User: The target is a thioredoxin domain-containing protein from Panicum: MGCCGSSAVDAEEHLDYSAGKVTIIPDLKCWERKLDEANELGQTVVVKFSATWCGPCRNAAPLFAELSLKHSDLVFVSIDVDELPELVTQFDIRATPTFIFMRDKKEIDKLVGGNQEDLQRKFDPYCQEK
The starting nanobody is: QVQLVESGGGLVQSGDSLRLSCTASGRSVSELKMGWYRQAPGKRRELVADISIDGSINYADSVKGRFTISRDNTKDTVYLQMNSLKPEDTAVYYCNAKDEDLNVAYWGKGTQVTVSS

Co-folded model of the target and the binder:
């Protein structure tokens, strides 16, 4: 297995990313490597901060996975707030799910909550139409 | 947009009581499912108690009969009365608020409860 594991159902079957290309980040080393790789390719990273005890996070997981296929030039990752509290502090995460968009290792956009319409709307700038 | 601030934690002895408070701003507590979670050293965060919008209450088995959750809508505050405390209740206690329409759970920074034997 590489630095970051392949996308799949979370260990407790609470976060179902099986329909897409979402990378679950297990530690800070994997996080830093994933950001470095995306930066080298000029890719935007979409980060979902989640928790296994969080119903709203489970509700948002299928759409997040679907979006990862639709926007294959973006990098989709999932962070468990209990596993990586350093990142929770860094990004001042006070709600889950929270989605952080990153470019050049910097936050460029943020969505708090997994409302389906709000989440879909955040991807309007990355659609080729218009 | 919702901010939760916990207070009332501290160091107590086994058998003591403690009352935690969580004050919400940005939204009324009457509009949210409010609750308390805790995280002990080396463990994952777990539900302790919650109170639904309609007033329905749930407790974790480990605290039933000892802890009581309540809410005061006029002060936008939720309480956790903790009686007969045990060393295994030692944890950081987090206030939590859930909004189904926004599909989100908000939580505060937590308050430490330490129970010495």
């Amino acid at each position: 297995m590489g630095c970051c594991g392949s996308s799949a159902v979370d260990a407790e079957e609470h976060l179902d990313y099986s329909a897409g290309k979402v990378t679950i980040i297990p530690d800070l080393k994997c996080w830093e490597r994933k950001l470095d790789e995306a930066n080298e390719l000029g890719q935007t990273v979409v980060v979902k901060f989640s928790a296994t005890w969080c119903g709203p996070c489970r509700n948002a997981a299928p759409l997040f996975a679907e979006l990862s296929l639709k926007h294959s030039d973006l990098v989709f990752v999932s962070i468990d707030v209990d596993e990586l509290p350093e990142l929770v502090t860094q990004f001042d995460i006070r709600a889950t799910p929270t989605f952080i968009f990153m470019r050049d290792k910097k936050e460029i956009d943020k969505l708090v909550g997994g409302n389906q319409e709000d989440l879909q709307r955040k991807f309007d700038p990355y659609c080729q139409e218009k | 947009q919702v901010q939760l601030v916990e207070s009332g934690g501290g160091l107590v002895q086994s058998g003591d009581s403690l009352r935690l408070s969580c004050t919400a701003s940005g939204r009324s507590v009457s509009e949210l499912k409010m609750g308390w979670y805790r995280q002990a050293p080396g463990k994952r965060r777990e539900l302790v108690a919650d109170i639904s919008i309609d007033g329905s209450i749930n407790y974790a088995d480990s605290v039933k009969g000892r802890f009581t959750i309540s809410r005061d809508n006029t002060k936008d505050t939720v309480y956790l009365q903790m009686n007969s405390l045990k060393p295994e209740d030692t944890a950081v206690y987090y206030c939590n608020a859930k909004d189904e329409d926004l599909n989100v759970a908000y939580w505060g920074k937590g308050t430490q409860v330490t129970v010495s034997s």
Where do they meet?

Reply: The nanobody's CDR3 loop runs along target Ala95, Thr96 and Gly113 to Asn115, reaching Pro56 and Asn59. Its framework Tyr37, Arg45 and Trp107 rest against target Trp53. Numbering is sequential along each chain, not an antibody scheme. All structures and binding changes here are computed, not measured.

User: Nanobody Leu32 makes no steady contact, while Leu102's backbone bonds to target Gly114 and Asn115, and Ala105's to Thr96. Is predicted binding lost with Leu32 to Phe, Leu102 to Lys and Ala105 to Asp?

Reply: No, it's gained, and this becomes the baseline. The backbone bonds persist, Lys102 forms a salt bridge with target Asp118, and Asp105 packs against Pro56. Either addition may help; Phe32 stays off the interface.

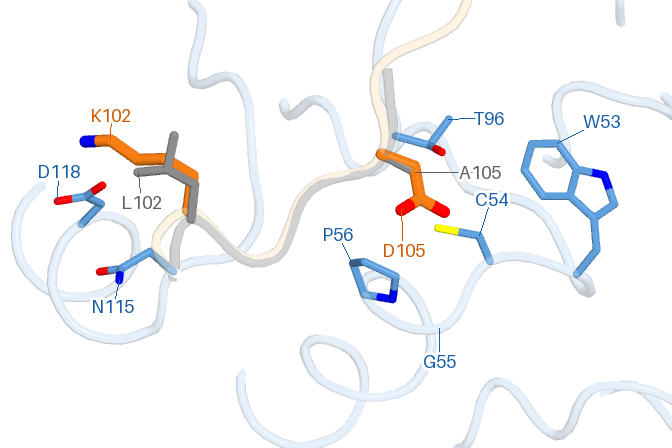
Ala105 to Asp and Leu102 to Lys near target Pro56 and Asp118, with old side chains gray, new ones orange and target residues blue. In every panel, a dashed line is a polar contact in that particular model; the description keeps to bonds found in a majority of the models.

User: Asp101 hydrogen-bonds to target Asn115, Asn103 to Pro56, Asn59 and Gly114, and Val104 touches Gly113. True or false: Asp101 to Gln, Asn103 to Asp and Val104 to Gln would boost predicted affinity.

Reply: False; it drops sharply. No reliable pose emerges, so the new contacts and the cause are unknown.

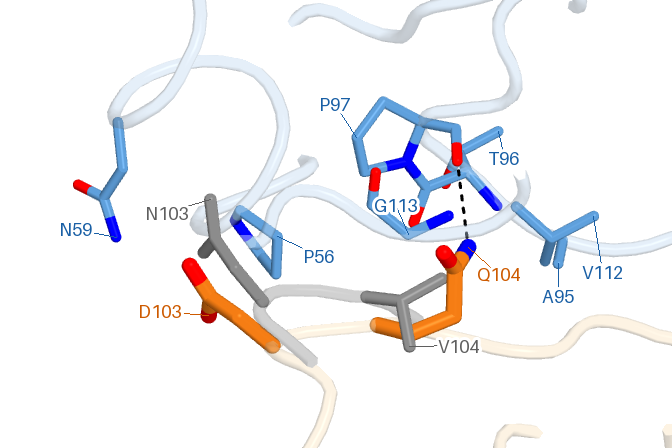
Asn103 to Asp and Val104 to Gln near target Asn59 and Gly113.

User: Lys98 has no steady partner, and Lys102 pairs with target Asp118. Determine whether predicted binding rises after Lys98 to Leu, Asp101 to Glu, Lys102 to Asp and Asn103 to Asp.

Reply: Yes, it rises, giving a new baseline. Leu98 packs on target Pro56, and Asp103 keeps the Asn59 and Gly114 bonds. Glu101 loses contact and Asp102 only grazes the target, so the salt bridge is dispensable. Nonpolar packing on the proline ring may outweigh those losses.

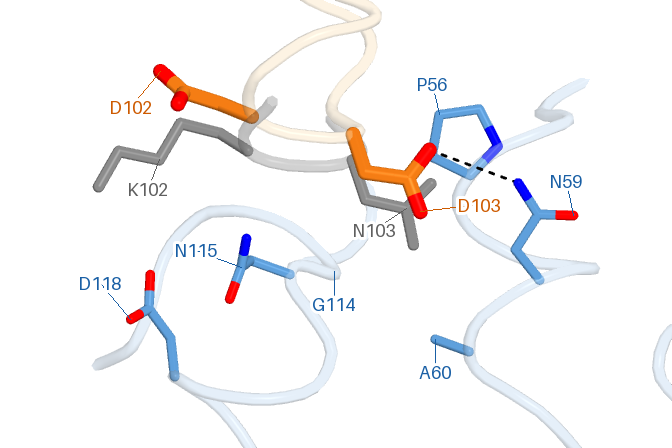
Asn103 to Asp and Lys102 to Asp near target Asn59 and Asp118.

User: Nanobody Asn96 grazes target Trp53, and Leu98 and Asp103 touch Pro56. Which direction does predicted binding move with Asn96 to Glu, Leu98 to Phe, Asp103 to Phe and Val104 to Ile?

Reply: Steeply downward. Glu96 packs on target Trp53, both phenylalanines on Pro56, and Ile104 reaches Val112. But Phe103 cannot hydrogen-bond to Asn59, a possible cost that extra packing doesn't repay.

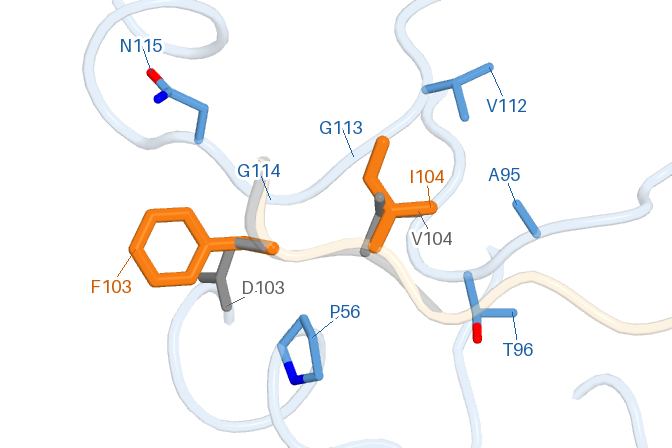
Asp103 to Phe and Val104 to Ile near target Pro56 and Val112.

User: Asp105 sits against target Trp53 and Pro56. Is predicted binding better after Asn96 to Trp, Leu98 to Trp, Asp103 to Arg and Asp105 to Phe, or not?

Reply: Not. It's much worse. Trp98 still touches target Pro56, but Arg103 and Phe105 leave it, the Asn59 bond disappears, and Trp96 finds no partner. These side chains may be too bulky here.

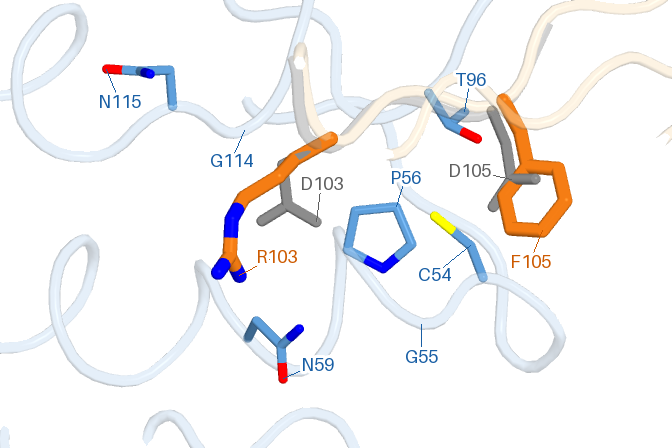
Asp103 to Arg and Asp105 to Phe near target Pro56 and Asn59.

User: Tyr106 lies on target Ala95, and Val104 on Gly113. Relative to the baseline, is the design with Asp103 to Asn, Val104 to Ser and Tyr106 to Phe a tighter or looser predicted binder?

Reply: Neither; it roughly matches, so the baseline stands. Asn103 keeps the target Asn59 bond and adds one to Pro56's backbone, while Ser104 makes only light contact. Phe106 still covers Ala95, suggesting the tyrosine hydroxyl is dispensable.

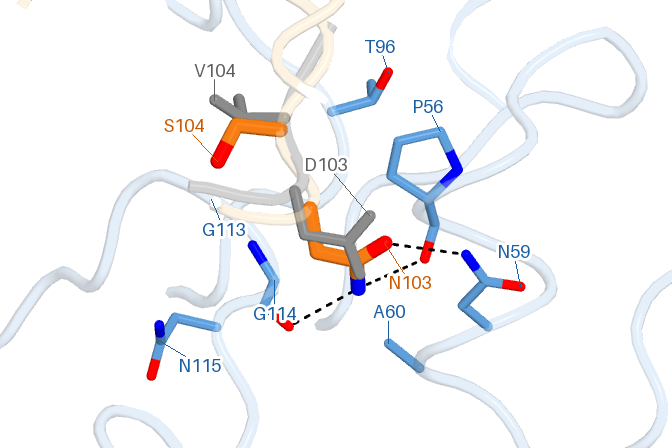
Asp103 to Asn and Val104 to Ser near target Asn59 and Gly113.

User: Asp105 and Tyr106 both pack against the target. Is predicted binding lost with Asp103 to Asn, Val104 to Ile, Asp105 to Gly and Tyr106 to Lys?

Reply: Yes, it declines. Asn103 retains its bonds, Ile104 adds target Ala95 and Val112, and Lys106 touches Ala95. Gly105 keeps the Thr96 backbone bond but abandons Trp53 and Pro56. Lost packing or glycine's flexibility could be responsible.

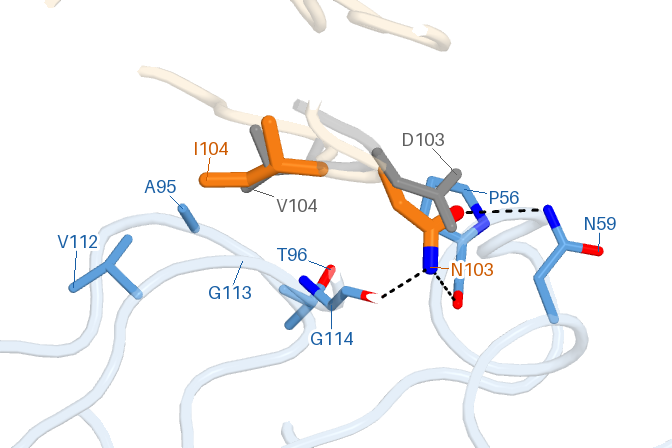
Asp103 to Asn and Val104 to Ile near target Asn59 and Val112.

User: Ile57, in CDR2, has no steady contact. True or false: Ile57 to Thr would boost predicted affinity.

Reply: False; it stays about level, and the mutation isn't kept. Thr57 also lies away from the target, which probably explains it.

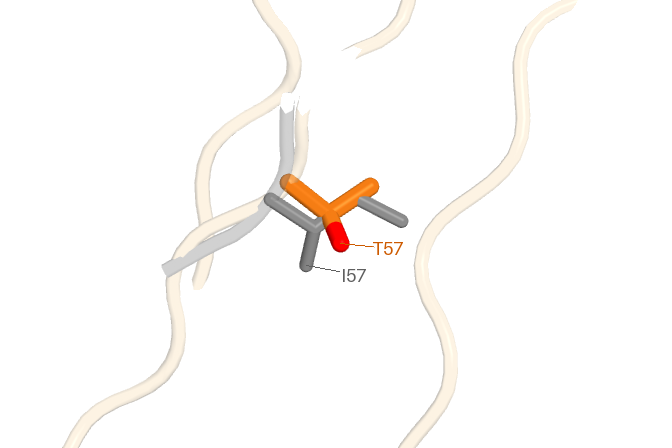
Ile57 to Thr, with no target residue close enough to draw.

User: Leu98 touches target Pro56, and Asp103 bonds to Asn59. Determine whether predicted binding rises after Leu98 to Gln, Asp103 to Arg, Val104 to Ile and Tyr106 to Asn.

Reply: No, it falls a long way. Gln98 and Arg103 lose target Pro56, Arg103 touches Asn59 without bonding, and Asn106 only brushes Ala95. Ile104's wider packing apparently cannot compensate.

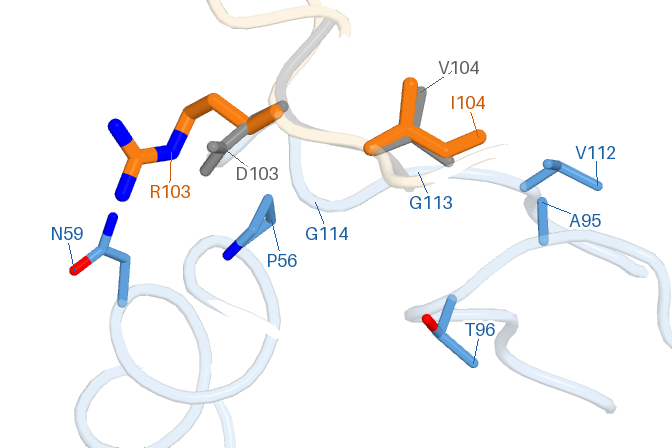
Asp103 to Arg and Val104 to Ile near target Asn59 and Val112.

User: Glu100 has no steady contact, whereas Asp103 and Asp105 both meet target Pro56. Which direction does predicted binding move with Glu100 to Leu, Asp103 to Asn and Asp105 to Asn?

Reply: Nowhere; it stays roughly flat, leaving the baseline unchanged. Leu100 finds no partner, and both asparagines preserve the aspartates' contacts. Shape seems to matter more than charge at 103 and 105.

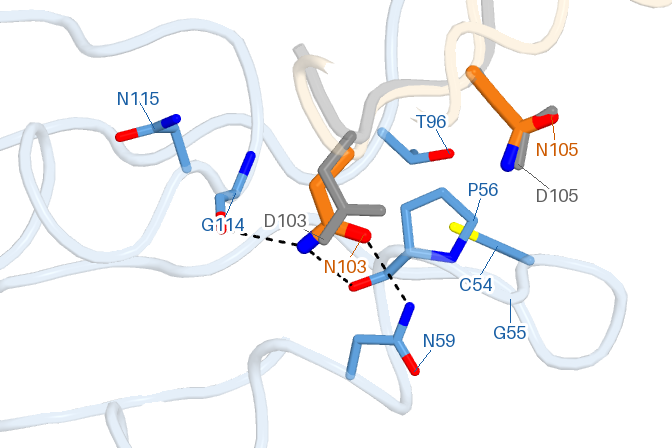
Asp103 to Asn and Asp105 to Asn near target Pro56 and Thr96.

User: Lys33, in CDR1, makes no steady contact. Is predicted binding better after Lys33 to Ile, or not?

Reply: Better, yes, and it joins the baseline. Ile33 has no steady target contact either, so contacts don't explain the gain. It might support the nanobody's own structure.

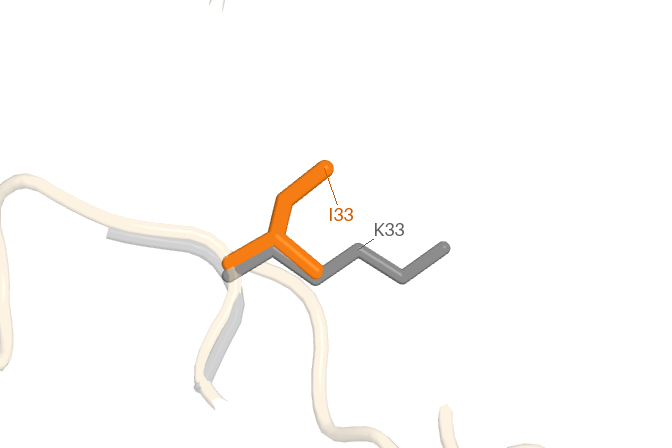
Lys33 to Ile, with no target residue close enough to draw.

User: Asn96 and Asp105 border target Trp53, and Val104 touches Gly113. Is the design with Asn96 to Asp, Val104 to Pro and Asp105 to Gly a tighter or looser predicted binder?

Reply: Far looser. Asp96 still grazes target Trp53 and Pro104 touches Gly113, but Gly105 loses its packing, and neighboring Asp103 loses its Asn59 and Gly114 bonds. Proline followed by glycine may distort this stretch of backbone.

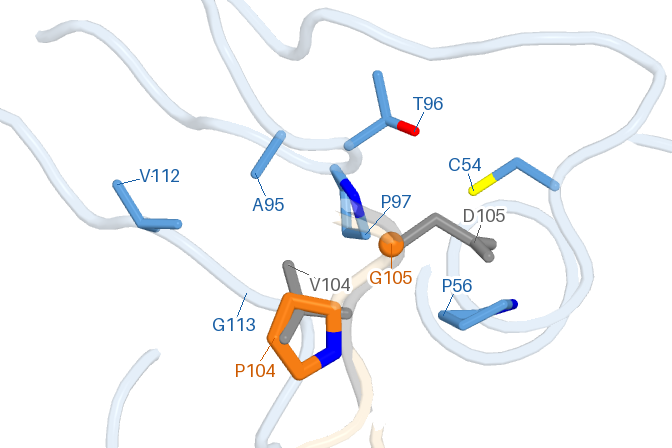
Asp105 to Gly and Val104 to Pro near target Thr96 and Gly113.

User: Asp103 packs on target Pro56, Asn59 and Gly114. Is predicted binding lost with Asn96 to Met, Asp103 to Arg, Val104 to His and Tyr106 to Trp?

Reply: Yes, it declines heavily. Met96 packs on target Trp53, His104 on Gly113, and Trp106 extends to Val112, yet Arg103 retains only its Gly114 backbone bond. Arginine again appears too long for this spot, though it never changes alone.

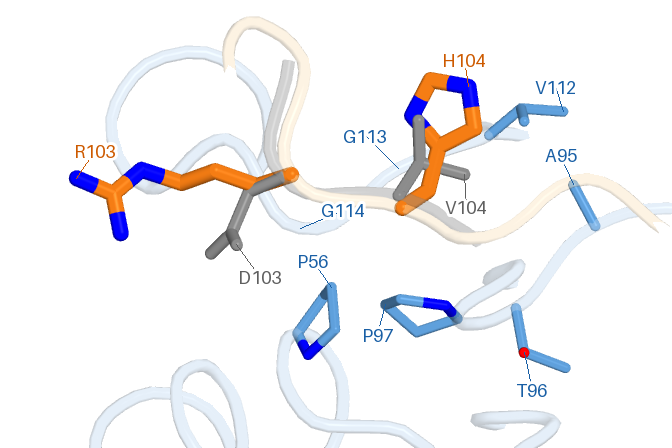
Asp103 to Arg and Val104 to His near target Pro56 and Gly114.

User: Glu101 and Asp102 lightly touch target Asn115. True or false: Asn96 to Ser, Glu101 to Asp, Asp102 to Pro and Tyr106 to Phe would boost predicted affinity.

Reply: False; it goes down. Pro102 gains backbone bonds to target Gly114 and Asn115, and Asp101 and Phe106 keep their predecessors' contacts. However, Ser96 leaves Trp53 and Asp103 stops packing on Gly114. A stiffened loop may fit less well, but the cause is unclear.

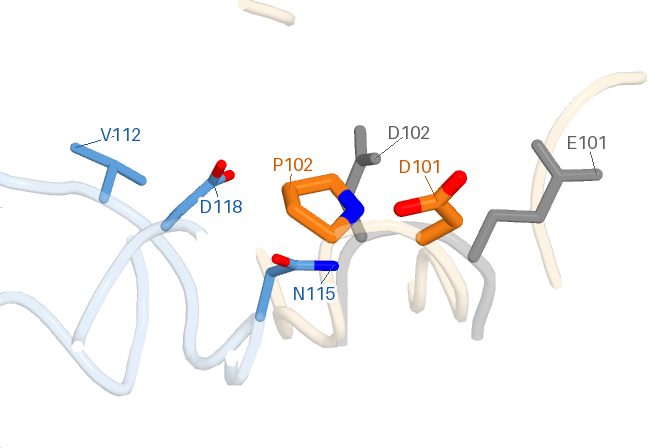
Asp102 to Pro and Glu101 to Asp near target Asn115.

User: Ser52, in CDR2, has no steady partner. Determine whether predicted binding rises after Ser52 to Asp.

Reply: No, it stays about flat, so Ser52 remains. The added charge is probably too distant from the target to matter.

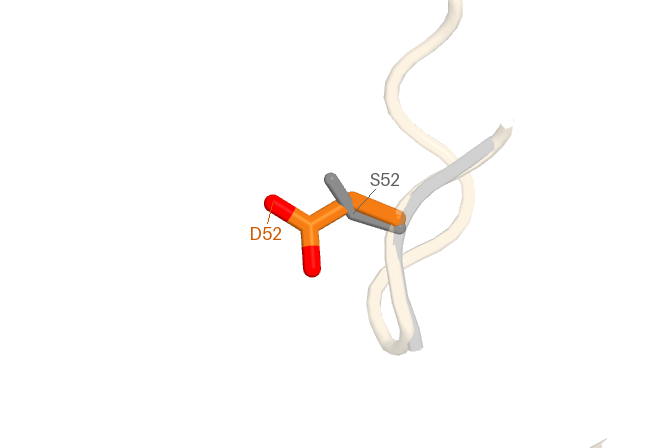
Ser52 to Asp, with no target residue close enough to draw.

User: Nanobody Ile53, Asp54 and Ser56 also lack steady contacts. Which direction does predicted binding move with Ile53 to Gln, Asp54 to Gly and Ser56 to Gly?

Reply: Essentially nowhere, and the baseline holds. None of the replacements engages the target, suggesting CDR2 contributes little to this pose.

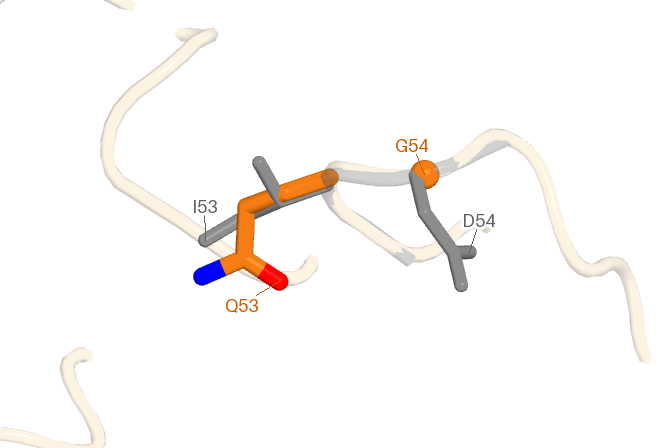
Ile53 to Gln and Asp54 to Gly, with no target residue close enough to draw.

User: Asp103 bonds to target Asn59 and Gly114. Is predicted binding better after Asp103 to Asn alone, or not?

Reply: Not better; about unchanged, so Asp103 stays. Asn103 keeps both bonds, and its amide also donates to target Pro56's backbone. Either short polar side chain seems to serve.

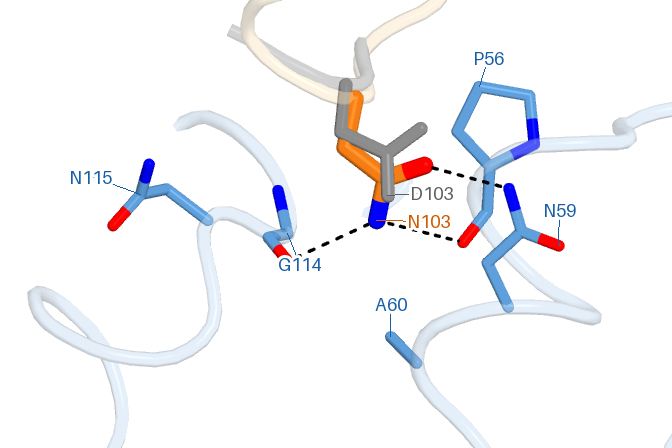
Asp103 to Asn near target Pro56, Asn59 and Gly114.

User: Which design is best overall?

Reply: The baseline carrying Phe32, Ile33, Leu98, Glu101, Asp102, Asp103 and Asp105. It is predicted to bind far better than the start, with a confidently modelled interface.

Its sequence is: QVQLVESGGGLVQSGDSLRLSCTASGRSVSEFIMGWYRQAPGKRRELVADISIDGSINYADSVKGRFTISRDNTKDTVYLQMNSLKPEDTAVYYCNALDEEDDVDYWGKGTQVTVSS

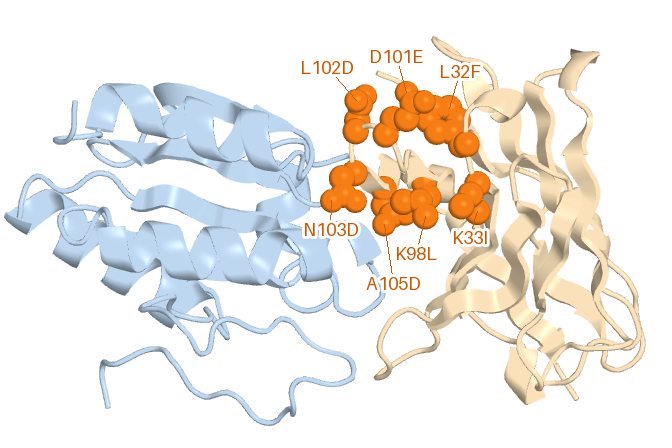
The final complex, with the target pale blue, the nanobody pale orange and side chains differing from the start as orange spheres.

User: What does this target want from a binder?

Reply: The predictions favor a CDR3 that makes backbone hydrogen bonds to target Thr96 and Gly114 while packing around Pro56. That means Asp or Asn at nanobody 103 to bond with target Asn59, Asp or Asn at 105, and Leu at 98. Val or Ser appears acceptable at 104, and Tyr or Phe at 106. Ile33 helps without steady contact.

The framework contacts go untested by mutation but look central. Trp107 nestles among target Trp53, Val81, Val88 and Ile93 to Thr96, Tyr37 and Arg45 pack on Trp53, and Arg44 and Arg45 pair with the acidic Asp80, Asp82 and Glu83.

The predictions disfavor Arg or Phe at 103, Gly or Phe at 105, Pro at 102 or 104, and replacing Asn96 or Leu98. Each of these comes bundled with other mutations, so individual blame remains an inference.